# Antibody Fv variants against haloalkane dehalogenase

The target is the AB hydrolase-1 domain of haloalkane dehalogenase from Bradyrhizobium diazoefficiens.

Target sequence: PVVLFLHGNPTSSHIWRNILPLVSPVAHCIAPDLIGFGQSGKPDIAYRFFDHVRYLDAFIEQRGVTSAYLVAQDWGTALAFHLAARRPDFVRGLAFMEFIRPMPTWQDFHH

Starting Fv, numbered sequentially along each chain: VH: QVQLVQSGAEVKKPGASVKVSCKGSGYTFSYFPMHWVRQAPGQRLEWIGEIYPEYGYTKYNQKFKGRVTLTVDISASTAYMELSSLRSEDTAVYYCARAKALDENPGIMSIWGQGTLVTVSS VL: DVVMTQSPLSLPVTPGEPASISCRSSQSVLEFLGETFLNWYLQKPGQSPQLLIYGASNRASGVPDRFSGSGSGTDFTLKISRVEAEDVGVYYCMQKTLLSNTFGQGTKVEIK

Co-folded model of the target and the binder:
Amino acid sequence: PVVLFLHGNPTSSHIWRNILPLVSPVAHCIAPDLIGFGQSGKPDIAYRFFDHVRYLDAFIEQRGVTSAYLVAQDWGTALAFHLAARRPDFVRGLAFMEFIRPMPTWQDFHH
Amino acid sequence: QVQLVQSGAEVKKPGASVKVSCKGSGYTFSYFPMHWVRQAPGQRLEWIGEIYPEYGYTKYNQKFKGRVTLTVDISASTAYMELSSLRSEDTAVYYCARAKALDENPGIMSIWGQGTLVTVSS
Amino acid sequence: DVVMTQSPLSLPVTPGEPASISCRSSQSVLEFLGETFLNWYLQKPGQSPQLLIYGASNRASGVPDRFSGSGSGTDFTLKISRVEAEDVGVYYCMQKTLLSNTFGQGTKVEIK
Repeated sequence: PVVLFLHGNPTSSHIWRNILPLVSPVAHCIAPDLIGFGQSGKPDIAYRFFDHVRYLDAFIEQRGVTSAYLVAQDWGTALAFHLAARRPDFVRGLAFMEFIRPMPTWQDFHH
Repeated sequence: QVQLVQSGAEVKKPGASVKVSCKGSGYTFSYFPMHWVRQAPGQRLEWIGEIYPEYGYTKYNQKFKGRVTLTVDISASTAYMELSSLRSEDTAVYYCARAKALDENPGIMSIWGQGTLVTVSS
Repeated sequence: DVVMTQSPLSLPVTPGEPASISCRSSQSVLEFLGETFLNWYLQKPGQSPQLLIYGASNRASGVPDRFSGSGSGTDFTLKISRVEAEDVGVYYCMQKTLLSNTFGQGTKVEIK
């Protein structure tokens, strides 16, 4: 199975560095780096979120990922829910990670 | 078509090192971990370790830790297994292997190289 | 460390008859996201290993339906409903843990 890790702002895929080695033996882990999207004079919050949505959609397509479990942190959680709402057949499960709760469940989100 | 093609047979003396290569083709090399497995004559299959090129980490069978080093050259789509301080019991066929697709778990070894015989003799 | 024990280690079989191979793990086999991390491989004489069964019971692509896997926890079985001459070779179970992969001793299936 594929596990897709979605970090938030201002973090990077680096936040997953201690988790990836633990999960990689049992699932294909993919942790895109979402920093560096658009810094232009556009309204920041809405356009940055849509930029990340567009990037994530293209990333998934390029990688050939057809379904995944999502693990999300911070703004990555918003991306994960937005993806699940648009593509319910893509998302196999959703979990979120916080610094103080290192053991999420894969049962946190189903439609 | 996905293929794993390994370097040719090698003959080494005790105490030397050997470096076996495994070139992947037909897929994006960095997306998949690579396993290394060996088989001494008449013996069971024995997992040596795995390397995950995209995120840069390795796991080793404890038996080989300290003597084995797994590396990759992503631009050449090639994985390497180096085994040092060779002994006669390291005589074996060495295989690289990977999962077939992203929907298989990465520990499944669906695609295997042809094997590389390493002979350690005085 | 996990120990994988296969039985029998040698299995002479008459073509057309069933065969059964047992694999026992010293610890419960890992289960993650609905998959049991127990695989079966066949190594035919002179060949690289090939995947037969993954997730304890799922046939790999191209594997005939005379092969079936079953089991859970610590006890697993590979069955061949009707052995054919092409089925000779050494059968290995393998467990994946978070830290390593462990093969059983192998079961040599041969025509008697």

All structures and binding outcomes here are computed predictions, not measurements.

## Heavy-chain CDR2 and the light-chain loops

Trial 1 makes heavy-chain Tyr57→Met / light-chain Lys96→Val in the template, meaning the best design so far, initially the starting Fv. The tyrosine rests against target Leu20 and Pro21, and the lysine against target Pro25. Predicted binding is greatly reduced. The variant cannot be placed reliably on the target, and neither mutation can be blamed individually.

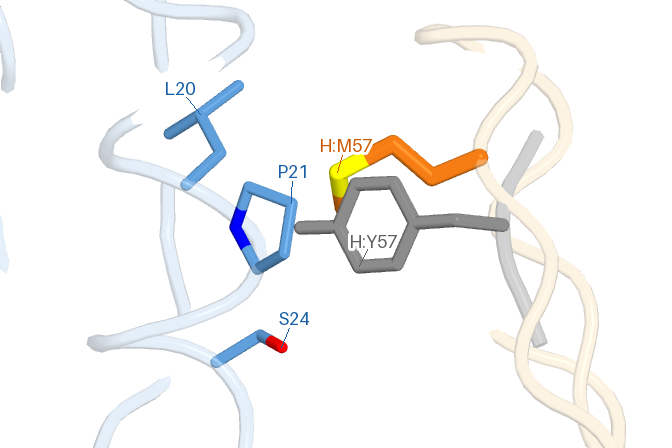
Heavy-chain Tyr57→Met near target Leu20, Pro21 and Ser24, with the old side chain gray, the new one orange and target residues blue. Dashes in these pictures mark polar contacts in a single prediction; only those that persist from model to model count as bonds in the text.

Trial 2, light-chain Glu35→Asp, shortens a side chain that only grazes target Pro1. Predicted binding is essentially unchanged. Aspartate keeps the charge and the marginal contact, which probably explains the tolerance.

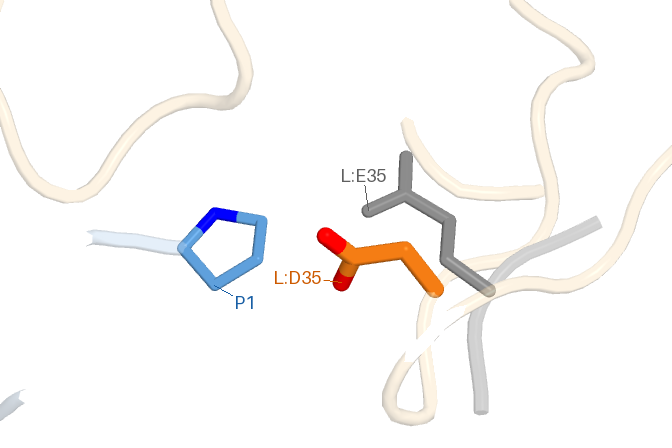
Light-chain Glu35→Asp beside target Pro1.

## The loops around target His28

Trial 3 combines heavy-chain Tyr57→Ile / heavy-chain Leu102→Tyr / light-chain Glu35→Asp. On the target, the old tyrosine touches Leu20 and Pro21, the leucine meets His28, and the glutamate grazes Pro1. The variant ranks higher and becomes the template. Ile57 and Asp35 keep their predecessors' contacts, while Tyr102 spreads across target Val2, His28, Ile30 and Val65 and hydrogen-bonds to Arg63. A large ring with a polar tip plausibly suits this mostly nonpolar patch, although its contribution is not isolated.

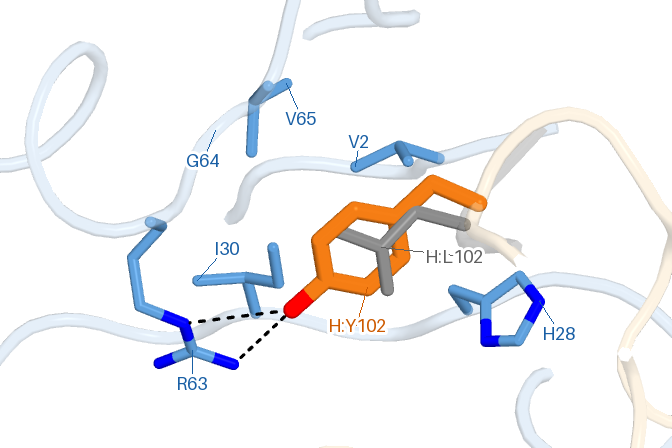
Heavy-chain Leu102→Tyr among target Val2, His28, Ile30, Arg63 and Val65.

Trial 4 introduces heavy-chain Glu50→Phe / heavy-chain Glu104→Leu / light-chain Leu98→Phe. Glu50 skims target Pro25, the Glu104 backbone hydrogen-bonds to target His28, and Leu98 lies against target Val26. This combination ranks far lower. No dependable complex emerges, so contacts cannot explain the drop.

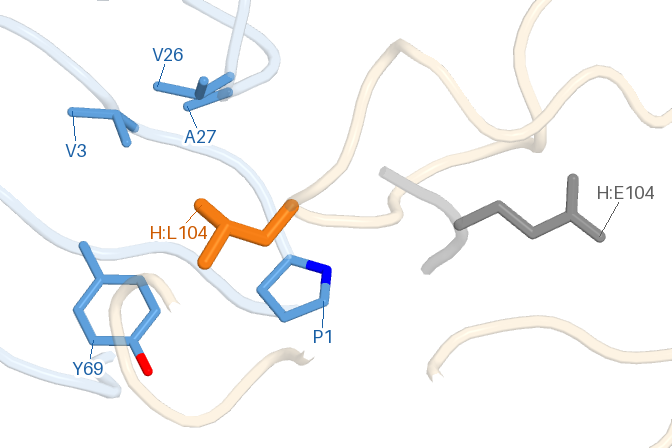
Heavy-chain Glu104→Leu near target Pro1, Val26, Ala27 and Tyr69, with the old binder overlaid on the new pose.

In trial 5, heavy-chain Pro33→Ala alters a CDR1 residue that hardly reaches target His28. Predicted binding is reduced. Alanine makes no lasting target contact, and neighbouring heavy-chain Phe32 loses its hold on His28. The rigid proline may help by shaping the loop.

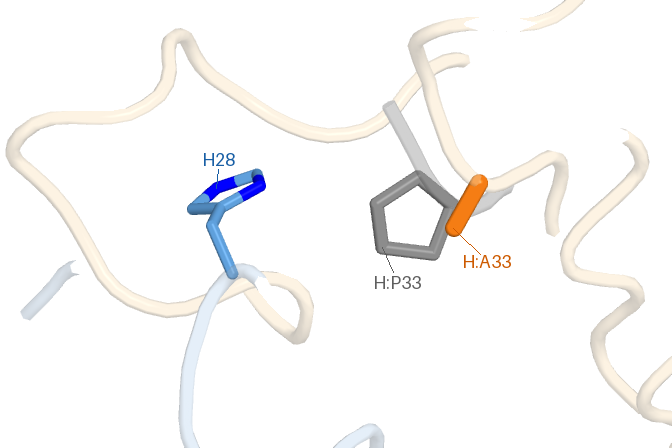
Heavy-chain Pro33→Ala beside target His28.

## Heavy-chain CDR2 and CDR3, from target Leu20 to Arg63

Trial 6 is heavy-chain Tyr55→Val. This CDR2 tyrosine lies against target Leu20 and Ala31 and hydrogen-bonds to the Ala31 backbone. The variant ranks lower. Valine touches target Leu20 and Cys29 but no longer engages Ala31, so the cost could come from losing either the ring or the hydrogen bond.

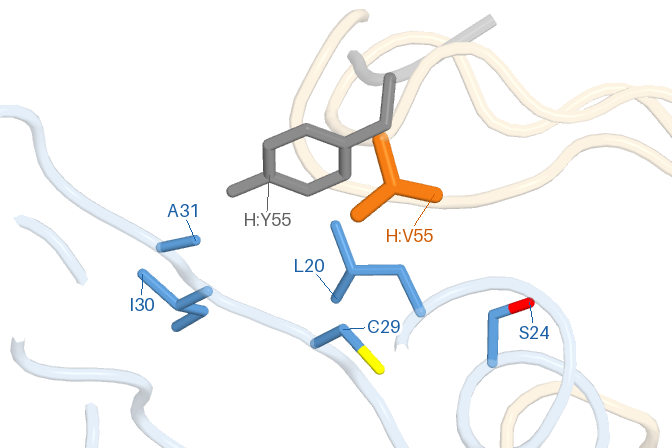
Heavy-chain Tyr55→Val near target Leu20, Cys29 and Ala31.

Trial 7 pairs heavy-chain Tyr102→Glu / light-chain Leu33→Ile. The tyrosine covers the target patch around Ile30 and bonds to Arg63, while the leucine leans on target Tyr69. The pair reduces predicted binding. Ile33 retains the Tyr69 contact, but Glu102 finds no stable partner, and the heavy-chain Glu104 backbone loses its bond to target His28. Trading a ring for a charge at a nonpolar patch seems the likelier cause, though the mutations are not separated.

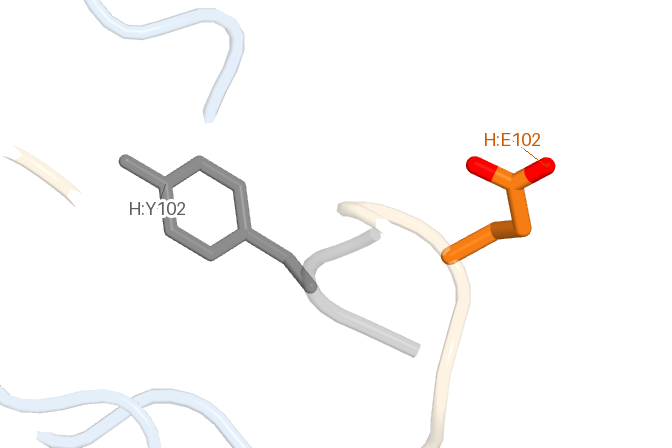
Heavy-chain Tyr102→Glu, with the old binder overlaid on the new pose and no target residue close enough to draw.

Trial 8, heavy-chain Tyr55→Phe, removes the hydroxyl from the residue that touches target Leu20 and bonds to Ala31. It leaves predicted binding about unchanged, and the template stays. Like valine, phenylalanine contacts target Leu20 and Cys29 without the Ala31 bond. Since only valine ranks lower, the aromatic ring appears to matter more than that bond.

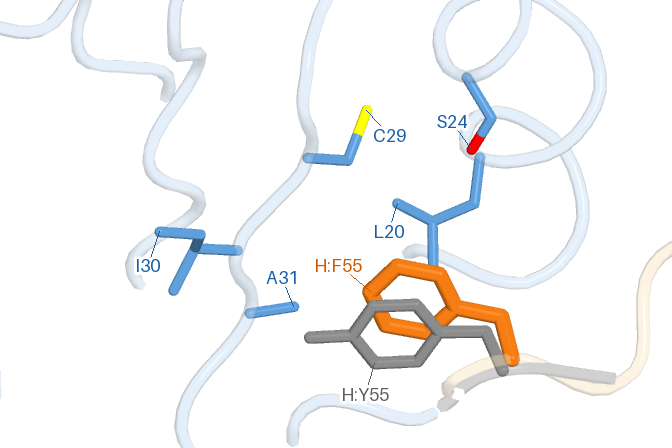
Heavy-chain Tyr55→Phe near target Leu20, Cys29 and Ala31.

Trial 9 makes heavy-chain Tyr52→Gln, replacing a CDR2 residue that sits on target Ser24 and hydrogen-bonds to the Cys29 backbone. Predicted binding is improved, and the mutation joins the template. Glutamine has no persistent target contact, so contacts do not explain the gain. Relief of crowding is one possibility.

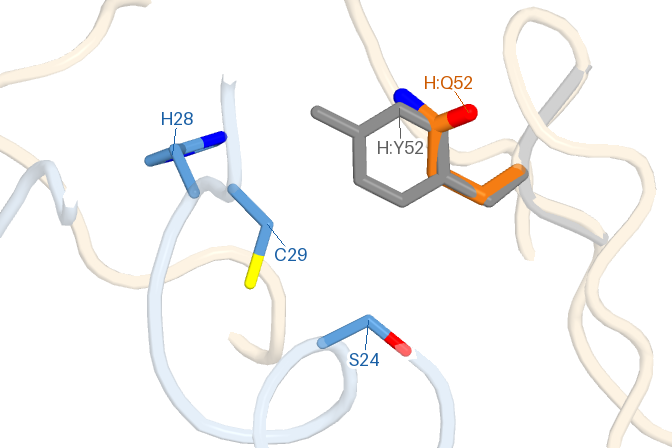
Heavy-chain Tyr52→Gln near target Ser24, His28 and Cys29.

Trial 10 applies heavy-chain Ile57→Thr / Ala101→Glu / Tyr102→Glu. On the target, the isoleucine touches Leu20 and Pro21, the alanine brushes His28, and the tyrosine spans the patch beside Arg63. The result ranks far lower. Both glutamates form backbone hydrogen bonds to target His28, and Glu102 makes a salt bridge with target Arg63. However, Thr57 loses target Leu20, and position 102 loses target Val2, Ile30 and Val65. The new polar contacts apparently cannot replace that nonpolar coverage, though each mutation's share is unknown.

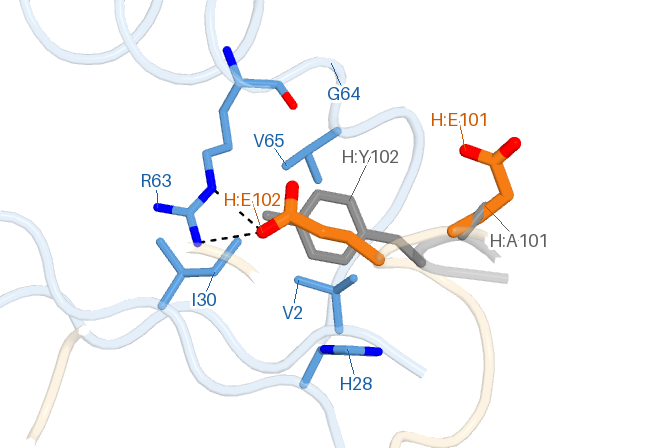
Heavy-chain Ala101→Glu / Tyr102→Glu with target Val2, His28, Ile30, Arg63 and Val65.

## Light-chain CDR3 at target Pro25 and Val26

Trial 11, light-chain Leu98→Trp, enlarges a side chain resting on target Val26. Predicted binding is effectively unchanged, so the template keeps leucine. Tryptophan touches the same valine, suggesting that extra bulk fits here but adds little.

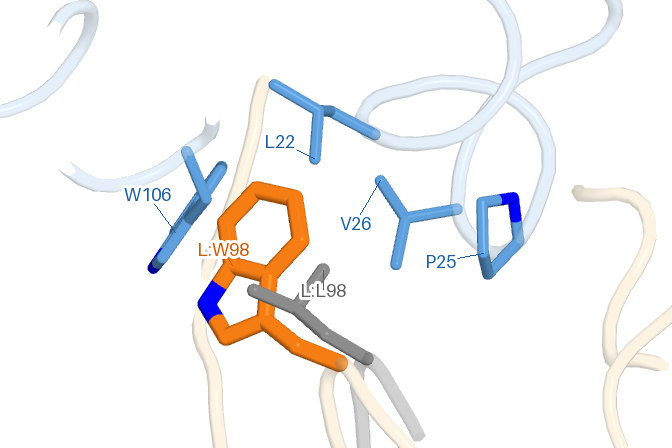
Light-chain Leu98→Trp near target Leu22, Pro25, Val26 and Trp106.

Trial 12 brings together heavy-chain Ala101→Ser / light-chain Lys96→Arg. The alanine just reaches target His28, and the lysine lies against target Pro25. The variant ranks slightly higher, and both mutations enter the template. Ser101 remains a marginal contact, whereas Arg96 stays against Pro25 and adds a hydrogen bond to its backbone. Light-chain Leu98 also shifts from target Val26 to Pro25. Arginine's longer reach as a hydrogen-bond donor may account for the small gain, but serine could contribute too.

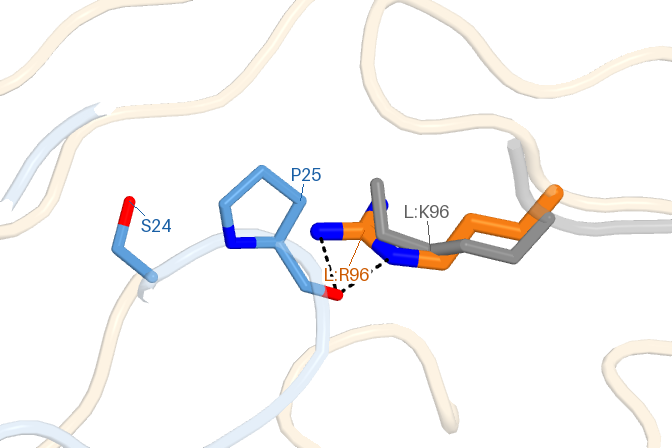
Light-chain Lys96→Arg beside target Ser24 and Pro25.

Trial 13 carries heavy-chain Tyr31→Gln / heavy-chain Ala99→Thr / light-chain Arg96→Leu. Tyr31 contacts target Arg63, Ala99 grazes target His28, and Arg96 bonds to target Pro25. Predicted binding is reduced. Gln31 and Thr99 preserve the earlier contacts, but Leu96 only skims target Pro25 and Val26. Heavy-chain Lys59 also loses its bond to the target Pro21 backbone. These losses may outweigh new bonds from heavy-chain Gln52 to target Ser24, although no single mutation is shown to be responsible.

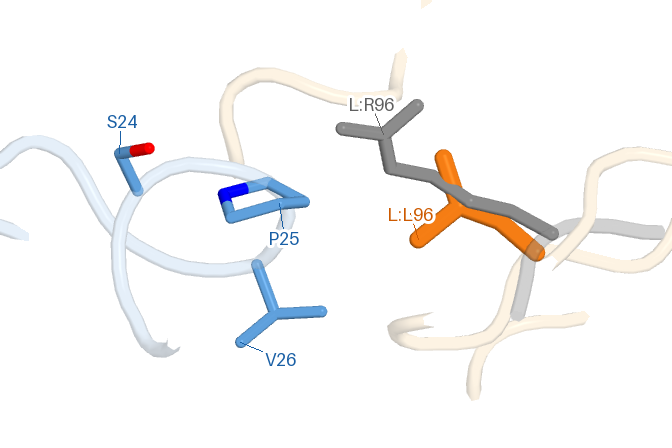
Light-chain Arg96→Leu near target Ser24, Pro25 and Val26.

## Heavy-chain contacts from target Leu20 to Ala31

Trial 14 is heavy-chain Tyr55→Val / Pro106→Ser. The tyrosine engages target Leu20 and Ala31, and the CDR3 proline lies across target Val26, Ala27 and His28. Predicted binding is sharply reduced. The modelled placement is too uncertain to assign contacts. Val55 alone costs less in an earlier template, so losing the proline's rigidity and nonpolar surface may add to the damage.

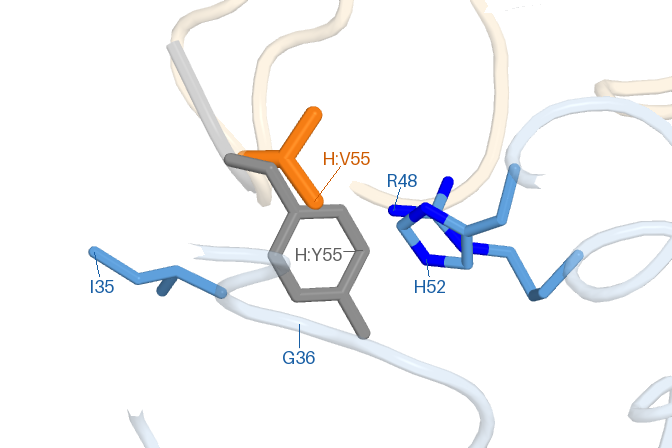
Heavy-chain Tyr55→Val near target Ile35, Gly36, Arg48 and His52, with the old binder overlaid on the new pose.

## The whole interface

The best design is the template from trial 12, carrying heavy-chain Tyr52→Gln / Tyr57→Ile / Ala101→Ser / Leu102→Tyr and light-chain Glu35→Asp / Lys96→Arg. It ranks far higher than the starting Fv, and its interface is predicted with moderate confidence.

Final sequence: VH: QVQLVQSGAEVKKPGASVKVSCKGSGYTFSYFPMHWVRQAPGQRLEWIGEIQPEYGITKYNQKFKGRVTLTVDISASTAYMELSSLRSEDTAVYYCARAKSYDENPGIMSIWGQGTLVTVSS VL: DVVMTQSPLSLPVTPGEPASISCRSSQSVLEFLGDTFLNWYLQKPGQSPQLLIYGASNRASGVPDRFSGSGSGTDFTLKISRVEAEDVGVYYCMQRTLLSNTFGQGTKVEIK

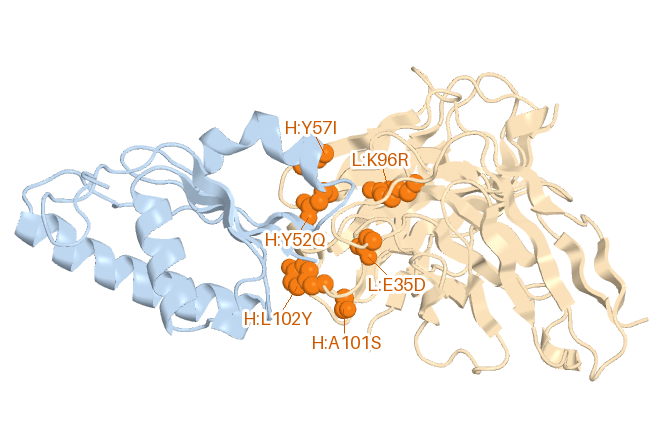
The final complex, with the target pale blue, the binder pale orange and side chains that differ from the start as orange spheres.

The predictions favor nonpolar coverage of target Leu20 to Ala31 and the patch beside Arg63. On the heavy chain, that means an aromatic ring at 55, a hydrophobic residue such as isoleucine at 57, and tyrosine at 102. They also favor glutamine over tyrosine at 52, and keeping Pro33 and probably Pro106. On the light chain, arginine at 96 appears to suit the target Pro25 backbone, while 35 accepts either acidic residue and 98 either leucine or tryptophan. Support for heavy-chain 57, 102 and 106 and light-chain 96 comes only from combined mutations.

The predictions argue against valine at heavy-chain 55 and, less directly, against leucine at light-chain 96 and glutamate at heavy-chain 102, even when that glutamate forms a salt bridge.